The target was 1-acyl-sn-glycerol-3-phosphate acyltransferase from an Actinomycetota bacterium.

Target sequence: MADKPKPGIGRVALQSGAVVVPVAIYGSQKVRNWKKLQAPKVRVSFGEPLRYEIVADPTREQQQAVADEIFAEIKALYAELEASAKS

Starting minibinder sequence: GEEDEVTLEFEDIDEDGPEGSLTFVVEVIPADDDALGRLVAAVVRDVRRALPGDRTVALVLLFHPSATPEEIRRARRRFARMFLRLAAAQ

The two are predicted to dock like this:
Amino acid sequence: MADKPKPGIGRVALQSGAVVVPVAIYGSQKVRNWKKLQAPKVRVSFGEPLRYEIVADPTREQQQAVADEIFAEIKALYAELEASAKS
Amino acid sequence: GEEDEVTLEFEDIDEDGPEGSLTFVVEVIPADDDALGRLVAAVVRDVRRALPGDRTVALVLLFHPSATPEEIRRARRRFARMFLRLAAAQ
């Protein structure tokens, strides 16, 4: 997963006041024997809706901070899906 | 069942594709089912491309500021249904 999320999502969230729902998608199936069926499982998890106070002209730091928070939520969701898939 | 019938048709394609399987940003979930289908199909394709490496596909859904919790839940279900259907279809 990339270390640096795009700051644009933070700008959109702050300027529009949009409700942001992070989503993680995990697919852990391996294609080990293609001659036999190897049915992949795909899991989807939705995070809590995030809402930010509107800032009409956010600084780049504000934009990046929001983007970082959103990505942190996605990483947490992914970790839960991965753990569930391996149990 | 959604998990039991997904069959990947690979034949020795190079699945070691891009490792940067990453974030899609969806500003607004399309109300039009055709537009939603195209978006979801792109996501499914990227997930399948990432499968051999256990890559993550991350997504952000955006809703209008006035969206109620009920509207958000309904949209999530709509997205999830379409996603699972297209993932199962290939």

Every structure and outcome here was predicted by computer, not measured in an experiment.

With A58E, L84F and A87M, the binder in trial 1 was predicted to grip the target better, and it became the working design. On the binder's second helix, Leu84 and Ala87 had made no lasting contact, whereas Phe84 reached target Val42 and Val44, and Met87 reached target Pro40 and Val42. On its second strand, position 58 traded target Ile74 for Phe71. The larger helix side chains plausibly buried more hydrophobic surface, though no mutation was tested alone.

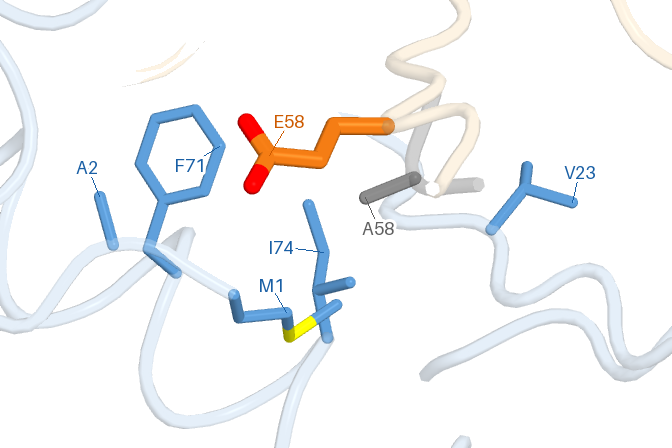
A58E near target Phe71 and Ile74, with the old side chain gray, the new one orange and target residues blue. Each close-up shows one of several predicted models, with close polar atoms joined by dashes; the text follows the consensus of the predictions, so the two can differ.

In trial 2, the T23I, L51N, L59V and L61T variant lost predicted strength against the working design and was dropped. Both second-strand mutations preserved their backbone hydrogen bonds, but binder Thr61 exchanged packing against target Val23 and Phe46 for another hydrogen bond to target Val21. On the binder's first helix, Asn51 let go of target Gly27 and Pro40. Polar side chains probably covered these nonpolar patches poorly.

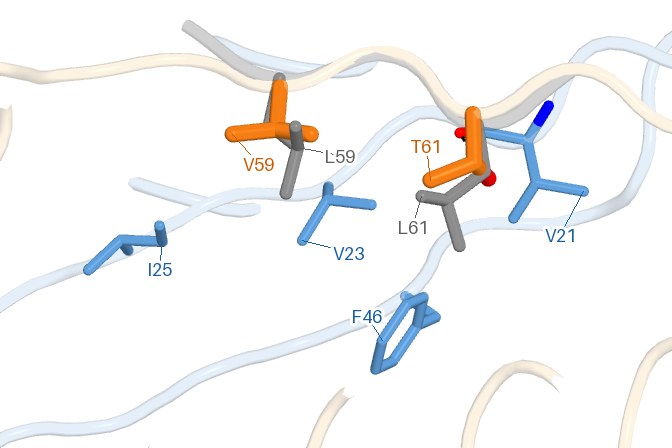
L59V and L61T near target Val21, Val23, Ile25 and Phe46.

For P52A and E58S, in trial 3, predicted binding was higher, and both were kept. Binder Ser58 lay against target Ile74 instead of Phe71, while Ala52, on the first helix, stayed peripheral. Binder Val25 also gained target Ile9. Removing a charge beside hydrophobic residues may have helped.

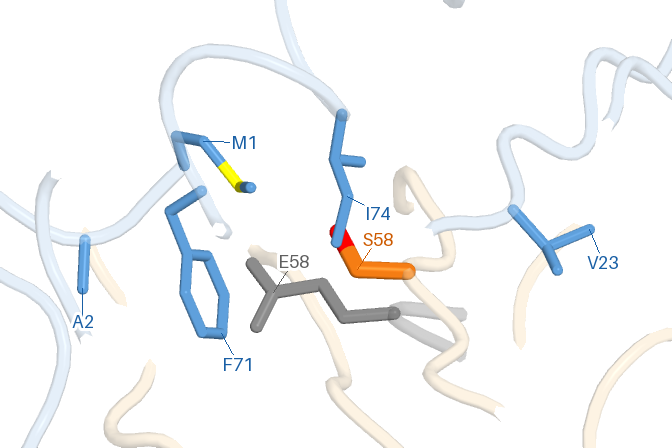
E58S near target Val23, Phe71 and Ile74.

In trial 4, I13Y and R48V were expected to improve binding and were carried forward. The binder's loop residue Ile13 had grazed target Lys6, and its first-helix Arg48 had grazed target Pro40. Neither replacement held a contact, so the contacts did not explain the gain.

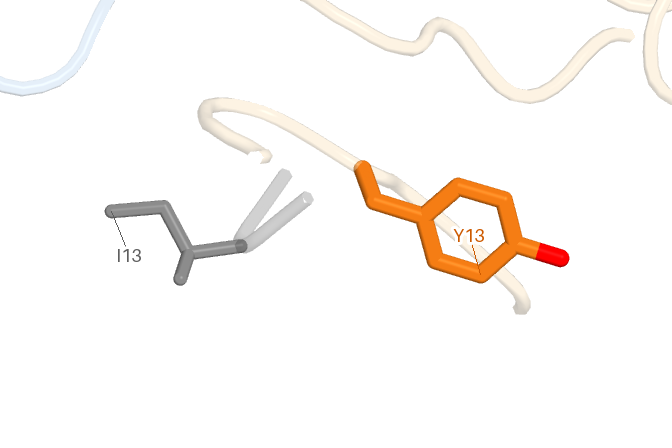
I13Y, with the old binder laid onto the new pose and no target residue close enough to draw.

Trial 5's P65N and F83D pushed predicted binding sharply downward and were discarded. The binder's loop residue Pro65 had rested on target Gly17 and Ala18, and its second-helix Phe83 on target Val42 and Val44. The variant could not be placed reliably on the target. Burying aspartate against valines would be costly, but losing the rigid proline could also have mattered.

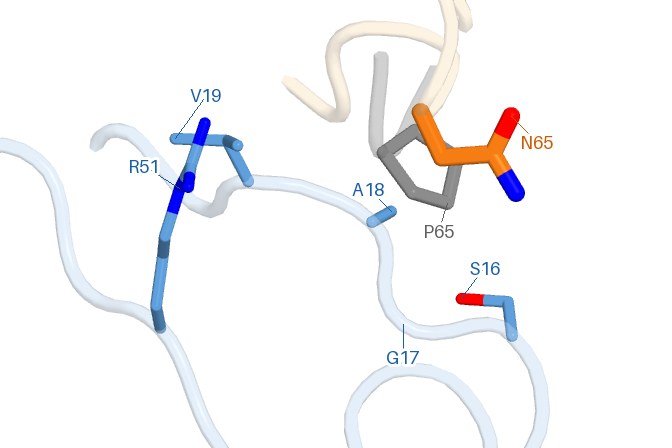
P65N near target Gly17, Ala18 and Arg51.

With V25S, S58I, L59Y and F63V, trial 6 had a weaker modelled grip and was set aside. The binder shifted: its first-strand Ser25 lost target Ile9, Val63 lost target Val21, and Tyr59 packed against target Ile25 instead of Val23. Binder Ile58 still met target Ile74. The backbone hydrogen bonds at 59 and 63 survived, suggesting that strand pairing also needed well-fitted side chains.

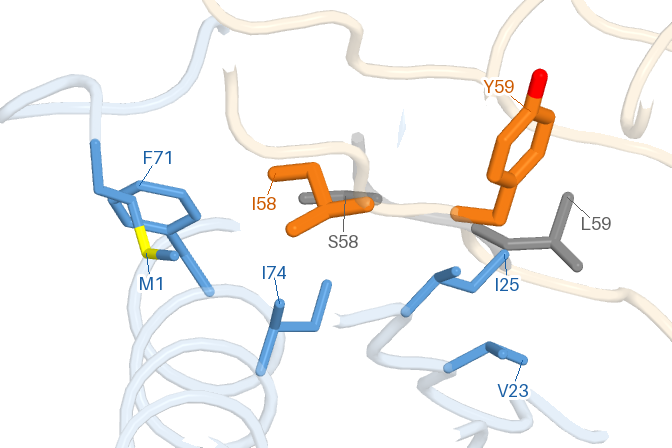
L59Y and S58I near target Val23, Ile25 and Ile74.

The D12P and M87L variant in trial 7 roughly kept the predicted strength of the working design and was not adopted. Binder loop position 12 stayed out of contact, while Leu87 retained target Val42 and added Pro40. Leucine seemed an adequate hydrophobic substitute for methionine.

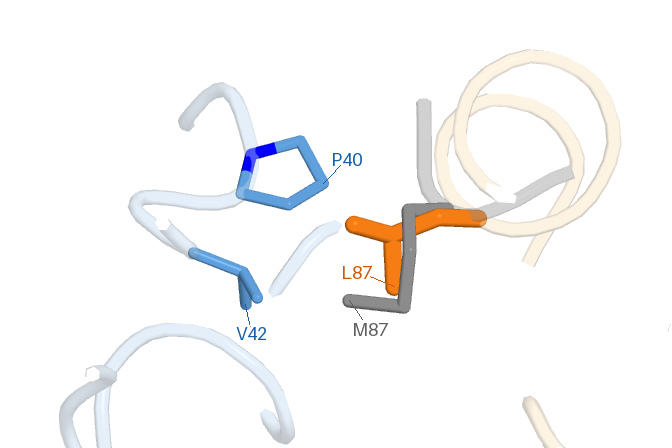
M87L near target Pro40 and Val42.

For D14L, E19R, I29R and L61W, in trial 8, computed binding was higher, and all four entered the working design. Binder Trp61 kept leucine's backbone bond to target Val21 and its packing against target Val23 and Phe46. As the pose shifted, binder Leu51 and Leu59 gained target Ile25, and binder Val60 gained target Ile70, although other contacts lapsed. Of the three loop replacements, only Arg29 brushed the target, at Ser16. The broad indole ring may have seated the strand better.

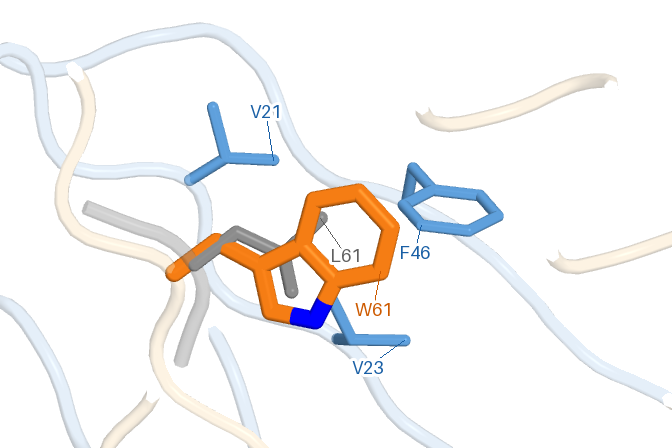
L61W near target Val21, Val23 and Phe46.

In trial 9, D54E and F79M were expected to weaken binding and were rejected. The binder's loop residue Glu54 preserved the salt bridge to target Lys30, and its second-helix Met79 still met target Phe46. Binder Phe84, however, lost target Val44. Losing an aromatic ring may have loosened the helix packing, though the contacts gave no clear cause.

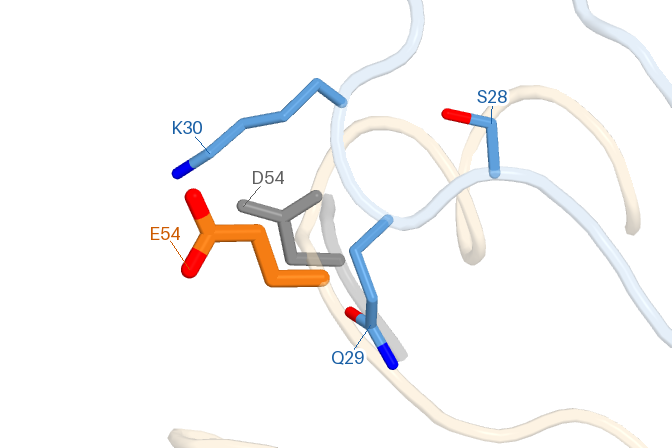
D54E near target Ser28, Gln29 and Lys30.

Trial 10's W61Y, L62I, I72N and F79Y drove predicted binding far down and were dropped. Binder Trp61 and Phe79 had shared target Phe46, binder Leu62 had covered target Ile9, Ala18 and Val20, and second-helix Ile72 had skimmed target Val19. No dependable arrangement of the new complex emerged. Added polarity and altered branching may have disrupted this hydrophobic region.

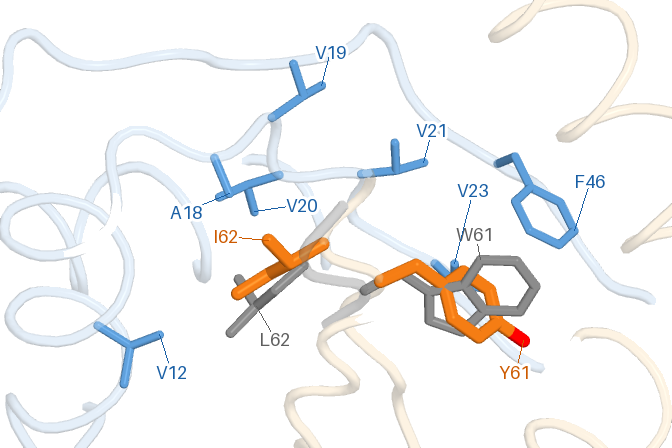
W61Y and L62I near target Ala18, Val20, Val23 and Phe46.

With L14D, A52D, S58A and W61L, the binder in trial 11 was predicted to grip far worse and was not kept. Binder Asp52 gained a salt bridge to target Arg32, Ala58 and Leu61 retained their predecessors' partners, and Asp14 made no contact. Yet binder Leu51 lost target Ile25, and binder Val60 lost target Ile70. Both contacts had arrived with Trp61, hinting that its bulk supported them.

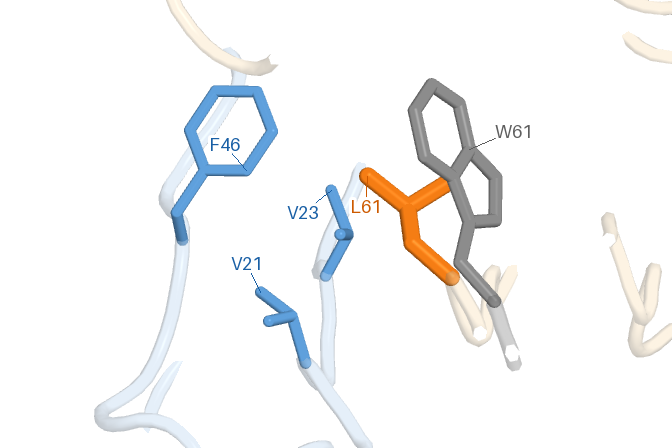
W61L near target Val21, Val23 and Phe46.

The Y13E, L59Y, F63Y and F84L variant in trial 12 lost much predicted strength, so the working design stood. In a shifted pose, binder Tyr59 stopped packing against target Val23, and Leu84 only grazed target Val42, where phenylalanine had covered both Val42 and Val44. Binder Tyr63 retained target Val21, and Glu13 stayed clear. Poorer coverage of the valines was a likely cause.

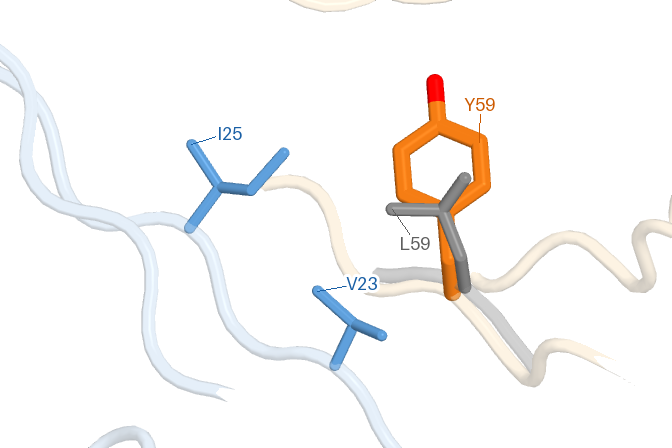
L59Y near target Val23 and Ile25.

For E11R and L51M, in trial 13, predicted binding was about steady, and neither was adopted. Binder loop position 11 remained off the interface, while Met51 kept target Ile25 and added Ser28. Another flexible hydrophobic side chain apparently served about as well.

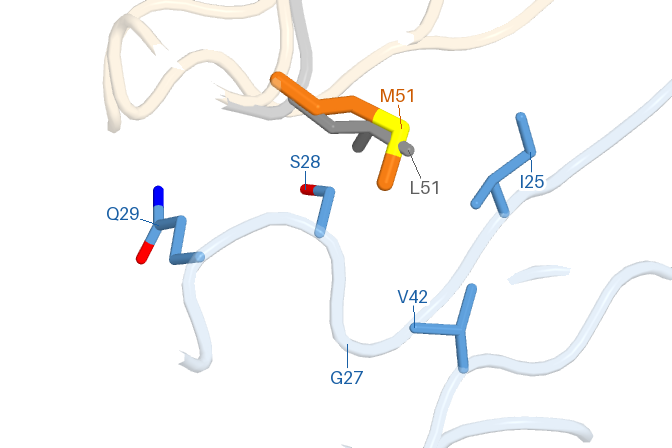
L51M near target Ile25 and Ser28.

In trial 14, V25A and T56Q were expected to weaken binding and were discarded. The binder's second-strand Gln56 still lay against target Tyr78, but Ala25 no longer reached target Ile9. The pose moved, and binder Thr23 lost target Phe71. As with serine earlier, a side chain smaller than valine may have left a gap at 25.

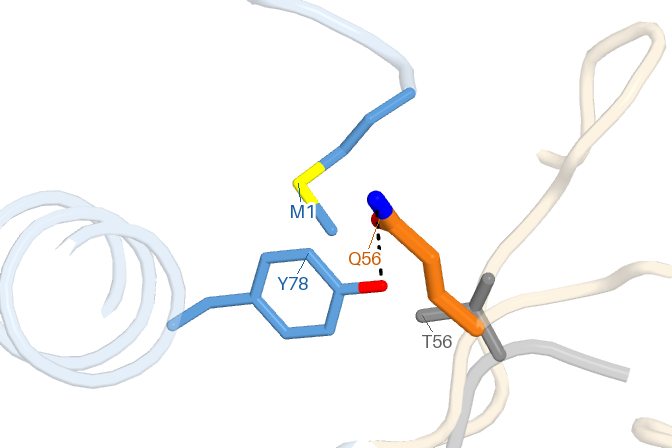
T56Q near target Met1 and Tyr78.

Trial 15's F63V and F83V sent predicted binding steeply downward and were rejected. Binder Val63 kept its backbone bond to target Val19 but lost target Val21, while binder Val83 scarcely reached target Val42 and Val44. Valine, though hydrophobic, probably lacked the reach of the rings.

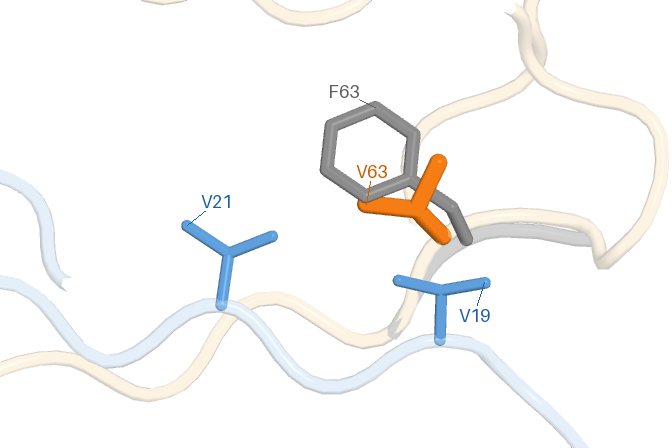
F63V near target Val19 and Val21.

With L51M and I72R, trial 16 had a poorer modelled grip, leaving the working design unchanged. Binder Met51 retained target Ile25. Arg72 pressed against target Val19, which isoleucine had only skimmed, and binder Pro65 lost its backbone hydrogen bond to target Arg51. Since L51M had been tolerated in trial 13, I72R was the likelier cause, perhaps through charge repulsion.

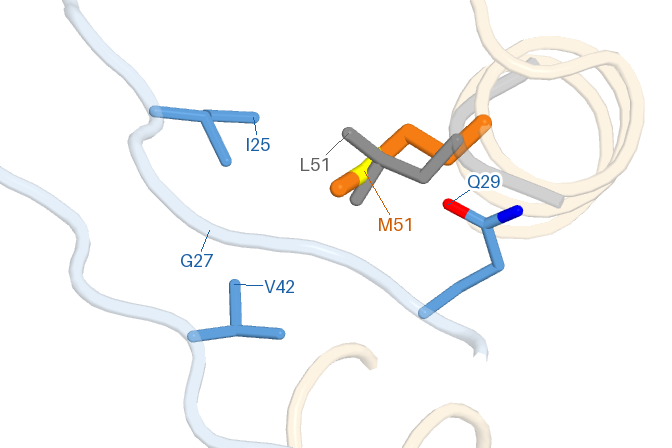
L51M near target Ile25 and Gln29.

The V60A and M87R variant in trial 17 fell far below the working design in predicted strength and was dropped. Binder Ala60 kept target Ile9 but lost Ile70, and Arg87 kept target Val42 but lost Gln29. The binder shifted, pulling its Trp61 off target Val23 and its Phe84 off target Val44. A cavity, a charge beside hydrophobic surface, or both may have been responsible.

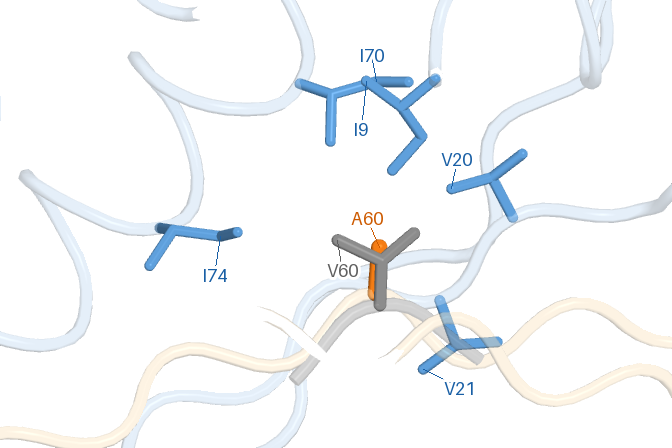
V60A near target Ile9, Val20 and Ile70.

The best design overall came from trial 8 and was predicted to bind far better than the start, with a confidently modelled interface. It carried I13Y, D14L, E19R, I29R, R48V, P52A, A58S, L61W, L84F and A87M.

Final sequence: GEEDEVTLEFEDYLEDGPRGSLTFVVEVRPADDDALGRLVAAVVRDVVRALAGDRTVSLVWLFHPSATPEEIRRARRRFARMFFRLMAAQ

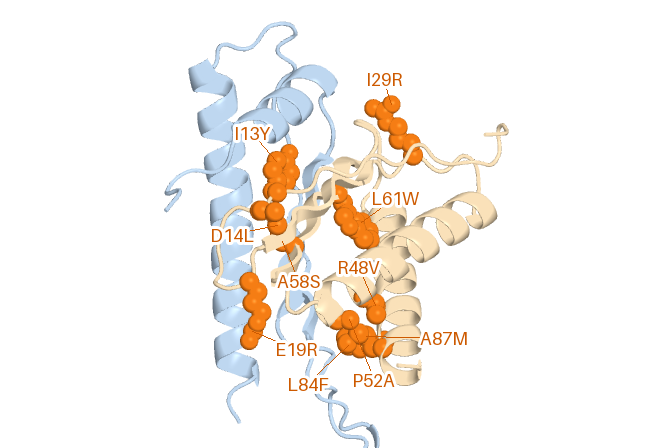
The final complex, with the target pale blue, the binder pale orange and side chains that differ from the start as orange spheres.

The predictions favored a binder strand paired through the backbone at 59, 61 and 63 with target Val23, Val21 and Val19, and carrying well-fitted hydrophobic side chains: leucine at 59 and 62, valine at 60, tryptophan at 61 and phenylalanine at 63. On the second helix, they favored phenylalanine at 79 against target Phe46, phenylalanines at 83 and 84 over target Val42 and Val44, and methionine or leucine at 87. Around this core, the binder fared best with valine at 25, leucine or methionine at 51, serine at 58, proline at 65, and aspartate at 54 opposite target Lys30.

The predictions disfavored shrinking the hydrophobic anchors, tyrosine at 59, and polar or charged replacements at 72, 83 and 87, and an added hydrogen bond or salt bridge did not rescue variants that lost packing. Because every trial combined mutations, these preferences at single positions remained inferences.